# Nanobody mutations against a RelE/StbE family toxin

Target, a type II toxin-antitoxin system mRNA interferase toxin from Leptolyngbyaceae: MAYRVEFKTEALAEIERLSPTNQERVLRKIRWLGDHFEQLTPQALTGNLSGLFKLRIGDYRSLYSFNDETELITIHRIGHRSGIYL

Starting nanobody: QVQLQESGGGLVQAGGSLRVSCAASGRTAIIYIMAWFRQAPGKEREFLAAMSLLLYTKYGDSVRGRFTISRDYAKNSVDLQLDGLRPEDTAVYYCAATLSVHLVRLKGTFSYWGQGTQVTVSS

Here is the predicted structure of the unmutated complex.
């Protein structure tokens, strides 16, 4: 039912740089992603980001991957939509 | 370097309640897992509760249902609400923190520890 969530070191650093309000918003949405993942259609990225998926969090995005066999989501990046895809 | 500071301890009558708080400060404000332990004189340190960055929780068996852990991102603190207190709960309560992201590995060493706050429960 629920997928476990892990963070790459880069994503943790990106969260730390957010305001406390944005940290809470981002972390709540990422928890929601893990809790509901089986009912979601992941939104894939293309090009140099192929293999990753995006989660929309207001003006922010989280880039993640997942493994259905281990039921694990890995958060790779977190950032403002204007710069996260670079 | 993370620094942890506990507050909220004190003397309370049996059956009463207390709220202990752990504030984190230092170079990084985000702690992956924050936990509460206690140690009474002559006893080993006992795990009470832990909370992950995503608010998942784990509780020690002896305190399940009586103690509640919560996190405040704005204050970067983790609190433990102590309800239904008994004289056996008398101890120094310690806050601890680690960069481990897995609650199931709470057997490992926590890297940062507070100084502790005394909780005394009288009959």
């Amino acid at each position: 039912m629920a997928y476990r969530v892990e963070f790459k070191t880069e994503a943790l650093a990106e969260i730390e740089r957010l305001s406390p309000t944005n940290q809470e918003r981002v972390l709540r949405k990422i928890r929601w992603l893990g809790d509901h993942f089986e009912q979601l259609t992941p939104q894939a990225l293309t090009g140099n980001l192929s293999g990753l998926f995006k989660l929309r969090i207001g003006d922010y995005r989280s880039l993640y991957s997942f493994n259905d066999e281990t039921e694990l989501i890995t958060i790779h990046r977190i950032g403002h939509r204007s710069g996260i895809y670079l | 370097q993370v620094q942890l500071q506990e507050s909220g301890g004190g003397l309370v009558q049996a059956g009463g309640s207390l709220r202990v708080s752990c504030a984190a400060s230092g170079r990084t404000a985000i702690i992956y897992i924050m936990a509460w332990f206690r140690q009474a004189p002559g006893k080993e340190r006992e795990f009470l509760a832990a909370m992950s960055l995503l608010l998942y929780t784990k509780y020690g068996d002896s305190v399940r249902g009586r103690f509640t852990i919560s996190r405040d991102y704005a204050k970067n603190s983790v609190d433990l609400q102590l309800d239904g207190l008994r004289p056996e709960d008398t101890a120094v309560y310690y806050c601890a923190a680690t960069l481990s992201v897995h609650l199931v590995r709470l057997k490992g060493t926590f890297s940062y520890w507070g100084q502790g706050t005394q909780v005394t429960v009288s009959s």

The site spanned a target strand carrying Val5, Glu6 and Phe7 and a helical surface that included Leu12, Glu16, Leu27 and Arg31. The binder approached it with its CDR loops and framework Tyr73. Numbering runs sequentially along each chain, without an antibody scheme.

Nothing was measured experimentally; all structures and binding effects were computed. A script chose the mutations, and each candidate was built on the current lead, initially the starting nanobody.

## Gly28, Ala54 and Gly55

The first candidate had glycine in place of Thr28, alanine in place of Leu54 and glycine in place of Leu55. In CDR1, Thr28 had grazed target Glu16. In CDR2, Leu54 had rested on target Val5, Phe7 and Ile30, and both leucines had made backbone hydrogen bonds with target Arg31.

Predicted binding worsened, and the lead was kept. No reliable pose emerged. The glycines may have loosened the loops, but the three effects could not be separated.

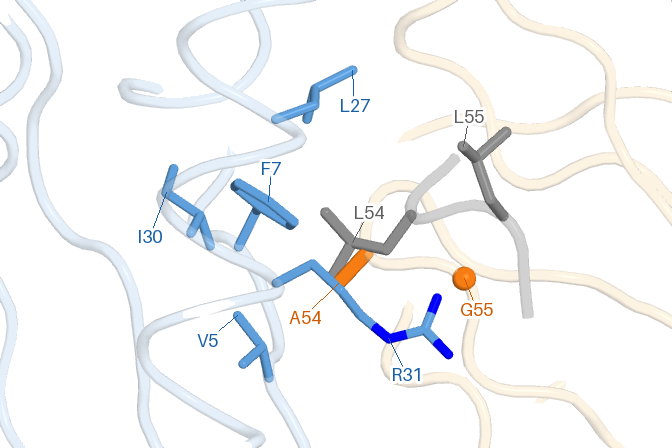
Ala54 and Gly55 near target Val5, Phe7 and Arg31, with old side chains gray, new ones orange and target residues blue. In every panel, a dashed line is a polar contact in that particular model; the discussion ignores those that don't recur across predictions.

## Tyr54 and Tyr55

Tyrosine went in place of both Leu54 and Leu55, the CDR2 pair hydrogen-bonded to target Arg31.

Computationally, this candidate bound unfavorably compared with the current lead and was dropped. Its placement was uncertain; adjacent aromatic rings may have been too bulky here.

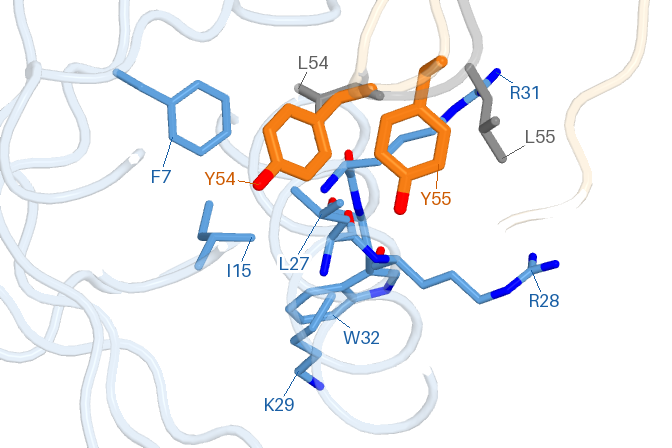
Tyr54 and Tyr55, overlaid on the earlier pose, near target Phe7, Leu27 and Arg31.

## Ala28, Val30 and Pro53

This candidate carried alanine in place of Thr28, valine in place of Ile30 and proline in place of Leu53. Thr28 had brushed target Glu16, binder Ile30 had touched target Ile15 and Glu16, and Leu53 had covered target Phe7 and Leu27.

Together, the mutations were predicted to favor binding, and the candidate became the lead. The pose shifted. Ala28 met target Glu16 with packing and a backbone hydrogen bond, Val30 lay against target Gln23 and Leu27, and Pro53 only skimmed that leucine. Binder Arg27 gained packing and a salt bridge with Glu16, while binder Ile31 reached target Leu12. The smaller side chains probably let CDR1 settle differently, though no single mutation could be credited.

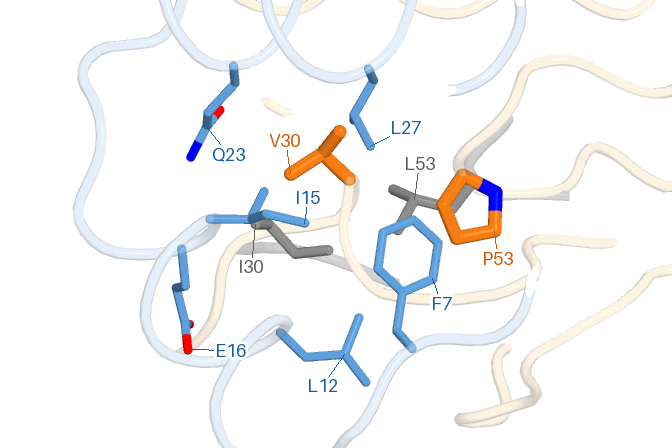
Val30 and Pro53 near target Phe7, Gln23 and Leu27.

## Val27, Val31 and His56

The binder received valine in place of Arg27, valine in place of Ile31 and histidine in place of Tyr56. Arg27 had paired with target Glu16, and Ile31 had touched target Leu12 and Glu16. Tyr56, in CDR2, had leaned on target Arg31 and hydrogen-bonded to target Asp35.

The modelled hold became much looser, so the lead stayed. The pose was unresolved. Valine cannot form a salt bridge, and the shorter residues at 31 and 56 may also have fallen short of their partners.

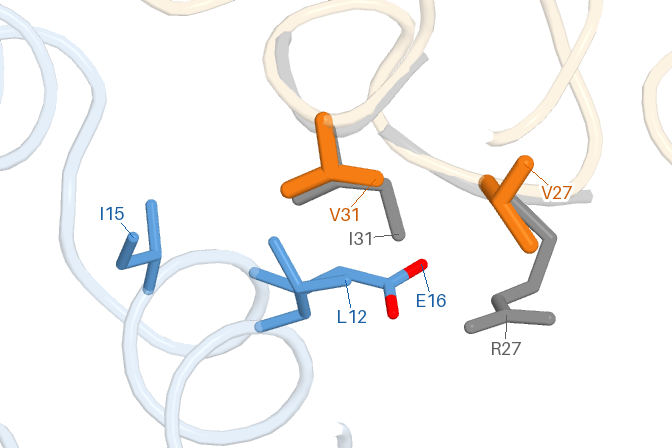
Val27 and Val31 near target Leu12, Ile15 and Glu16.

## Tyr55 and Phe102

Next came tyrosine in place of Leu55 and phenylalanine in place of His102. Leu55 had packed against target Arg28 alongside its backbone bond to target Arg31. His102, in CDR3, had touched target Glu6 originally but had no stable partner in the current lead.

This binder was predicted to bind far more loosely and was discarded. It had no dependable pose. Tyr55 had now appeared in two weaker candidates, suggesting a poor fit, although never alone.

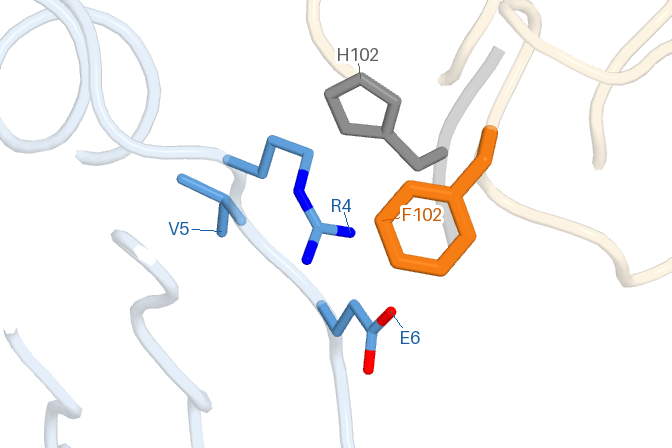
Phe102, overlaid on the earlier pose, near target Arg4, Val5 and Glu6.

## Phe30 and Met54

Phenylalanine was put in place of Val30, and methionine in place of Leu54. Val30 had contacted target Gln23 and Leu27; Leu54 had contacted target Val5, Phe7, Ile30 and Arg31.

Predicted binding worsened sharply, leaving the lead unchanged. The complex could not be modelled with confidence. Both replacements were hydrophobic, so their longer reach was a likelier problem than polarity.

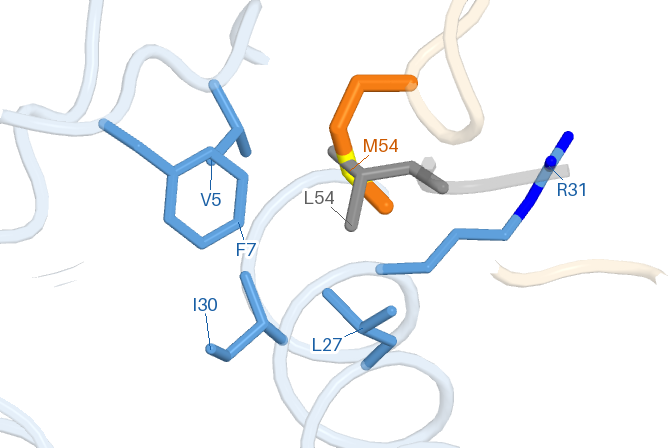
Met54 near target Val5, Phe7 and Ile30.

## Glu54, Trp101 and Trp102

This candidate had glutamate in place of Leu54 and tryptophan in place of both Val101 and His102. Leu54 had occupied the patch around target Val5 and Phe7. In CDR3, Val101 had lightly touched target Glu6 and Phe7, while His102 had no lasting contact.

Computationally, it bound far less favorably than the current lead and was set aside, without a clear pose. Burying a carboxylate among nonpolar residues would be costly, and the tryptophans may have added crowding.

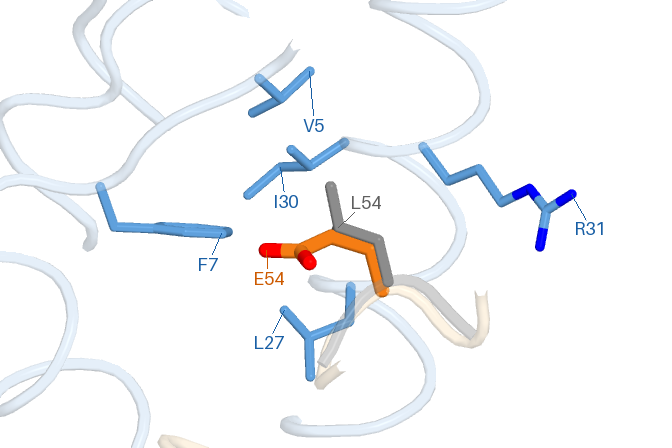
Glu54, overlaid on the earlier pose, near target Val5, Phe7 and Arg31.

## Gln56 and Val102

The mutations were glutamine in place of Tyr56, which had engaged target Arg31 and Asp35, and valine in place of His102, which had no steady partner.

The pair strongly disfavored binding in the prediction and was not kept. No trustworthy pose formed. Glutamine can hydrogen-bond but lacks a broad ring to lay against arginine, which may have mattered.

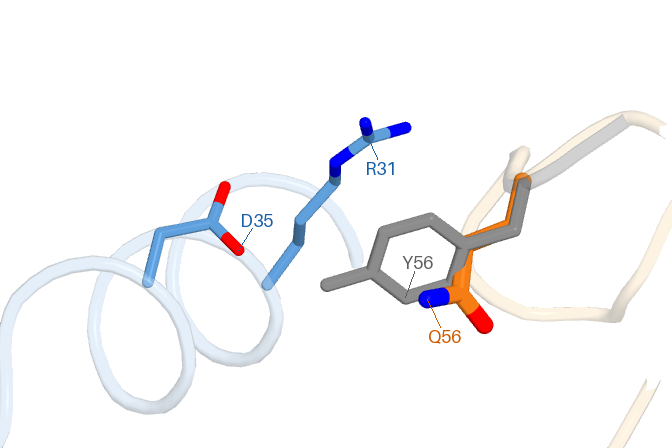
Gln56, overlaid on the earlier pose, near target Arg31 and Asp35.

## Leu31 and Gly55

Leucine went in place of Ile31, and glycine in place of Leu55. Ile31 had packed against target Leu12 and Glu16, and Leu55 had engaged target Arg28 and Arg31.

The computed hold was looser, and the lead remained. Leu31 now touched target Ile15, Glu16 and Leu27, while Gly55 scarcely reached target Arg31. Binder Arg27 lost its packing against target Glu16, and Ala28 lost its backbone bond there. Both loops appeared to be disturbed, so either mutation could have contributed.

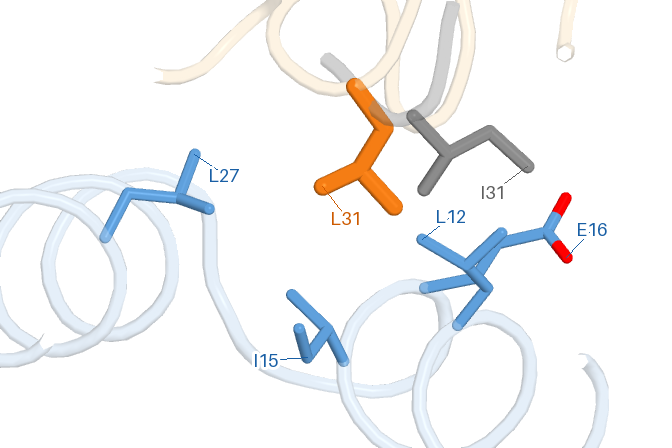
Leu31 near target Leu12, Ile15, Glu16 and Leu27.

## Ser56, His101 and Ile105

The binder received serine in place of Tyr56, histidine in place of Val101 and isoleucine in place of Arg105. Tyr56 had contacted target Arg31 and Asp35, and Val101 had grazed target Glu6 and Phe7. Arg105, in CDR3, had sat near the like-charged target Arg4.

This candidate was predicted to bind much more loosely and was dropped. Its pose was uncertain. Any relief of charge repulsion was apparently outweighed, perhaps by losing the tyrosine.

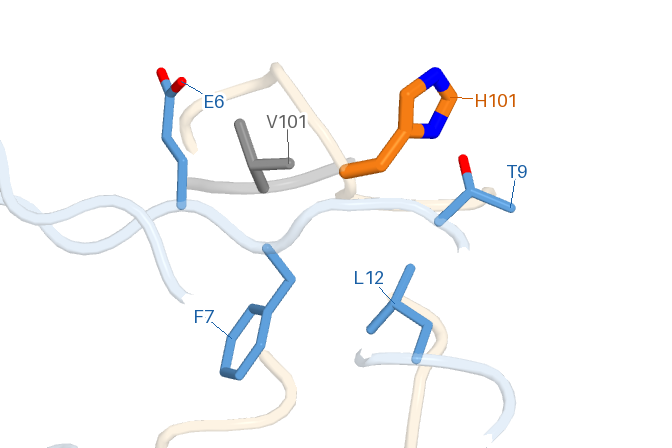
His101, overlaid on the earlier pose, near target Glu6, Phe7 and Leu12.

## Ala54

The sole mutation was alanine in place of Leu54, which had packed against target Val5, Phe7, Ile30 and Arg31 and made a backbone bond with that arginine.

Predicted binding improved greatly, and this became the lead. Ala54 kept only target Val5 and Phe7, but its neighbors gained: Pro53 met target Phe7, Leu55 met target Leu27, and Tyr56 hydrogen-bonded to the backbone of target Tyr3. The small methyl group probably let CDR2 seat more closely, consistent with the poor showing of larger residues here. Alanine had also appeared in the weaker first candidate, but with two glycines and before the pose shifted.

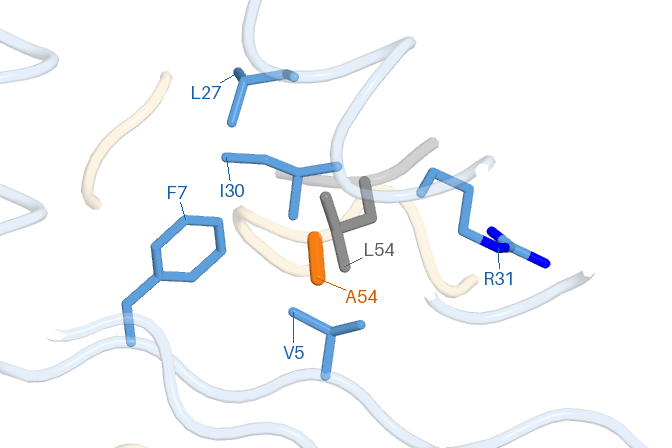
Ala54 near target Val5, Phe7, Leu27, Ile30 and Arg31.

## Phe32 and Val34

This candidate carried phenylalanine in place of Tyr32 and valine in place of Met34. Neither CDR1 residue had consistently touched the target in the current lead.

Computationally, it bound favorably compared with that lead and replaced it. Neither new residue made a steady contact, and binder Leu55 lost its packing against target Leu27. The contacts did not explain the gain; altered packing within the nanobody was one possibility.

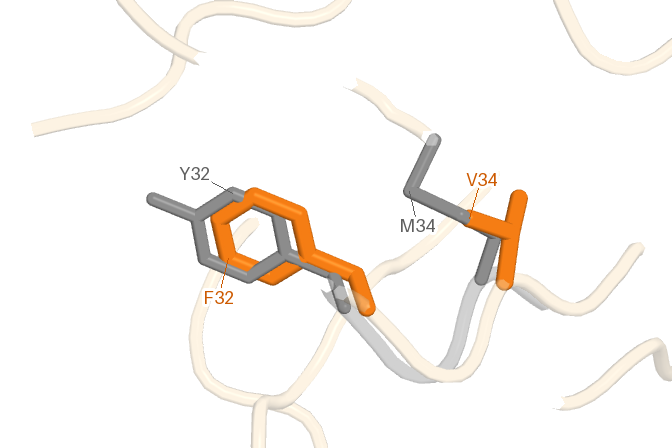
Phe32 and Val34, with no target residue close enough to be drawn.

## Gly55

Glycine alone went in place of Leu55, which had lain against target Arg28 and made a backbone bond with target Arg31.

The mutation was predicted to disfavor binding strongly and was rejected. No reliable pose remained. Glycine retains the atoms for a backbone bond, so lost side-chain packing or added flexibility was the likely cause. This could also have contributed to both earlier Gly55 results.

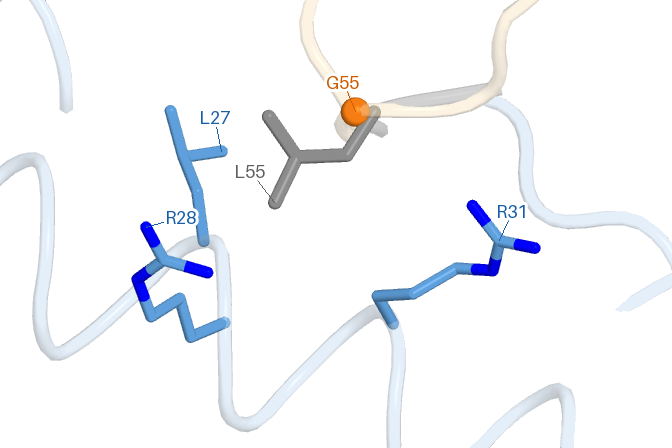
Gly55, overlaid on the earlier pose, near target Leu27, Arg28 and Arg31.

## Tyr110

The mutation was tyrosine in place of Phe110, a CDR3 residue with no stable target contact.

The predicted hold was looser, so the lead was retained. Tyr110 also lacked a steady partner, leaving the result unexplained by contacts. The added hydroxyl might have unsettled the loop's own packing.

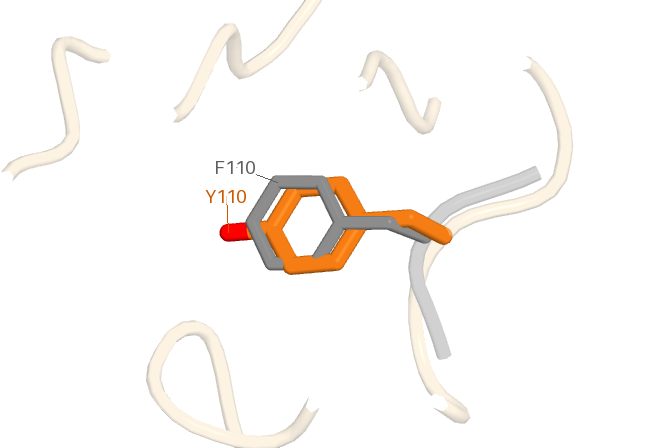
Tyr110, with no target residue close enough to be drawn.

## Lys27 and Lys31

Lysine went in place of both Arg27 and Ile31. Arg27 had formed the salt bridge with target Glu16, and Ile31 had rested on target Leu12 and Glu16.

This binder was predicted to bind far more loosely and was not carried forward. Its placement was unresolved. Lys27 preserved the charge but not arginine's forked hydrogen-bonding group, while Lys31 brought charge to a partly hydrophobic contact. Either could have been responsible.

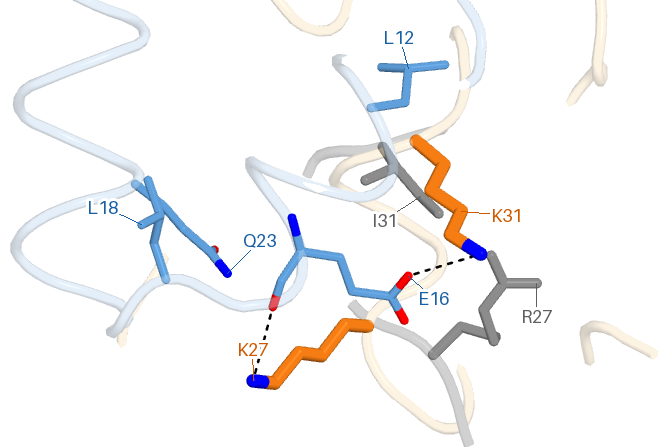
Lys27 and Lys31 near target Leu12, Glu16 and Gln23.

## Ser56

This candidate had only serine in place of Tyr56. The tyrosine had hydrogen-bonded to the backbone of target Tyr3 and Val5 and packed against target Val5 and Arg31.

Predicted binding worsened markedly, and the lead stood. No convincing pose was found. Serine kept a hydroxyl but lacked the ring's reach and surface, suggesting that both mattered. The weaker candidates containing histidine or glutamine here fitted that reading.

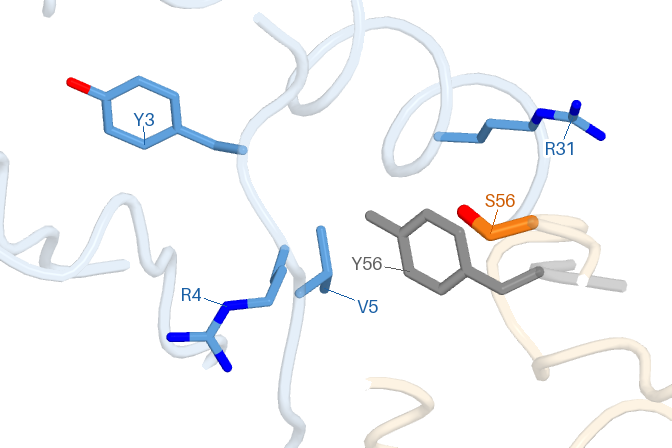
Ser56 near target Tyr3, Arg4, Val5 and Arg31.

## Phe31 and Met54

The binder received phenylalanine in place of Ile31, which had touched target Leu12 and Glu16, and methionine in place of Ala54, which had touched target Val5 and Phe7.

Computationally, it bound much less favorably than the current lead and was discarded, again without a settled pose. Methionine restored bulk where trimming had helped, and the phenylalanine may have crowded the target helix.

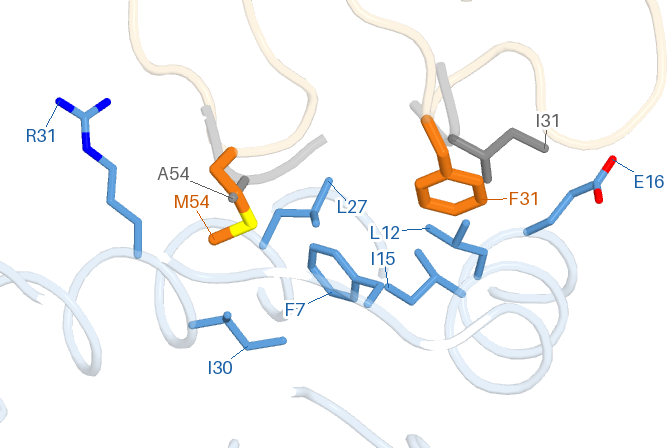
Phe31 and Met54 near target Phe7, Leu12, Glu16 and Ile30.

## The resulting design

The best design carried Ala28, Val30, Phe32, Val34, Pro53 and Ala54. It was predicted to bind far better than the starting nanobody, with a confidently modelled interface.

Final nanobody: QVQLQESGGGLVQAGGSLRVSCAASGRAAVIFIVAWFRQAPGKEREFLAAMSPALYTKYGDSVRGRFTISRDYAKNSVDLQLDGLRPEDTAVYYCAATLSVHLVRLKGTFSYWGQGTQVTVSS

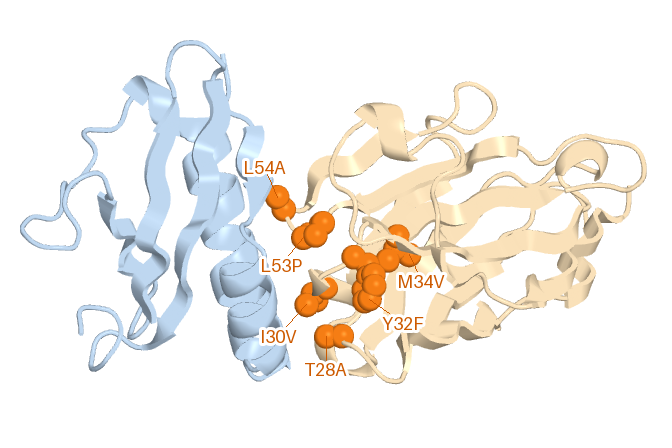
The final complex, with the target pale blue, the binder pale orange and side chains differing from the start as orange spheres.

## What the predictions favored

In CDR2, the predictions favored compact residues over the target's hydrophobic patch: Pro53 against Phe7 and Leu12, and Ala54 against Val5 and Phe7. Beside them, they favored aliphatic Leu55 against target Arg28 and Arg31, and aromatic Tyr56, which reached the backbone of target Tyr3 and Val5. Single mutations directly supported the choices at 54, 55 and 56.

In CDR1, they favored positively charged Arg27 and small Ala28 at target Glu16, with branched hydrophobic Val30 at target Gln23 and Leu27, and Ile31 at target Leu12. These preferences rested on combined mutations and were less certain. Framework Tyr73, never varied, packed against target Pro20, Gln23 and Glu24. Away from the interface, the Phe32 and Val34 pair and the original Phe110 were preferred.

The predictions argued against glycine at binder position 55 and serine at 56. More tentatively, they disfavored bulk or charge at 30, 31 or 54, tyrosine at 55, and replacing Arg27. Overall, they favored small side chains that let the loops settle close, flanked by larger ones that anchored them.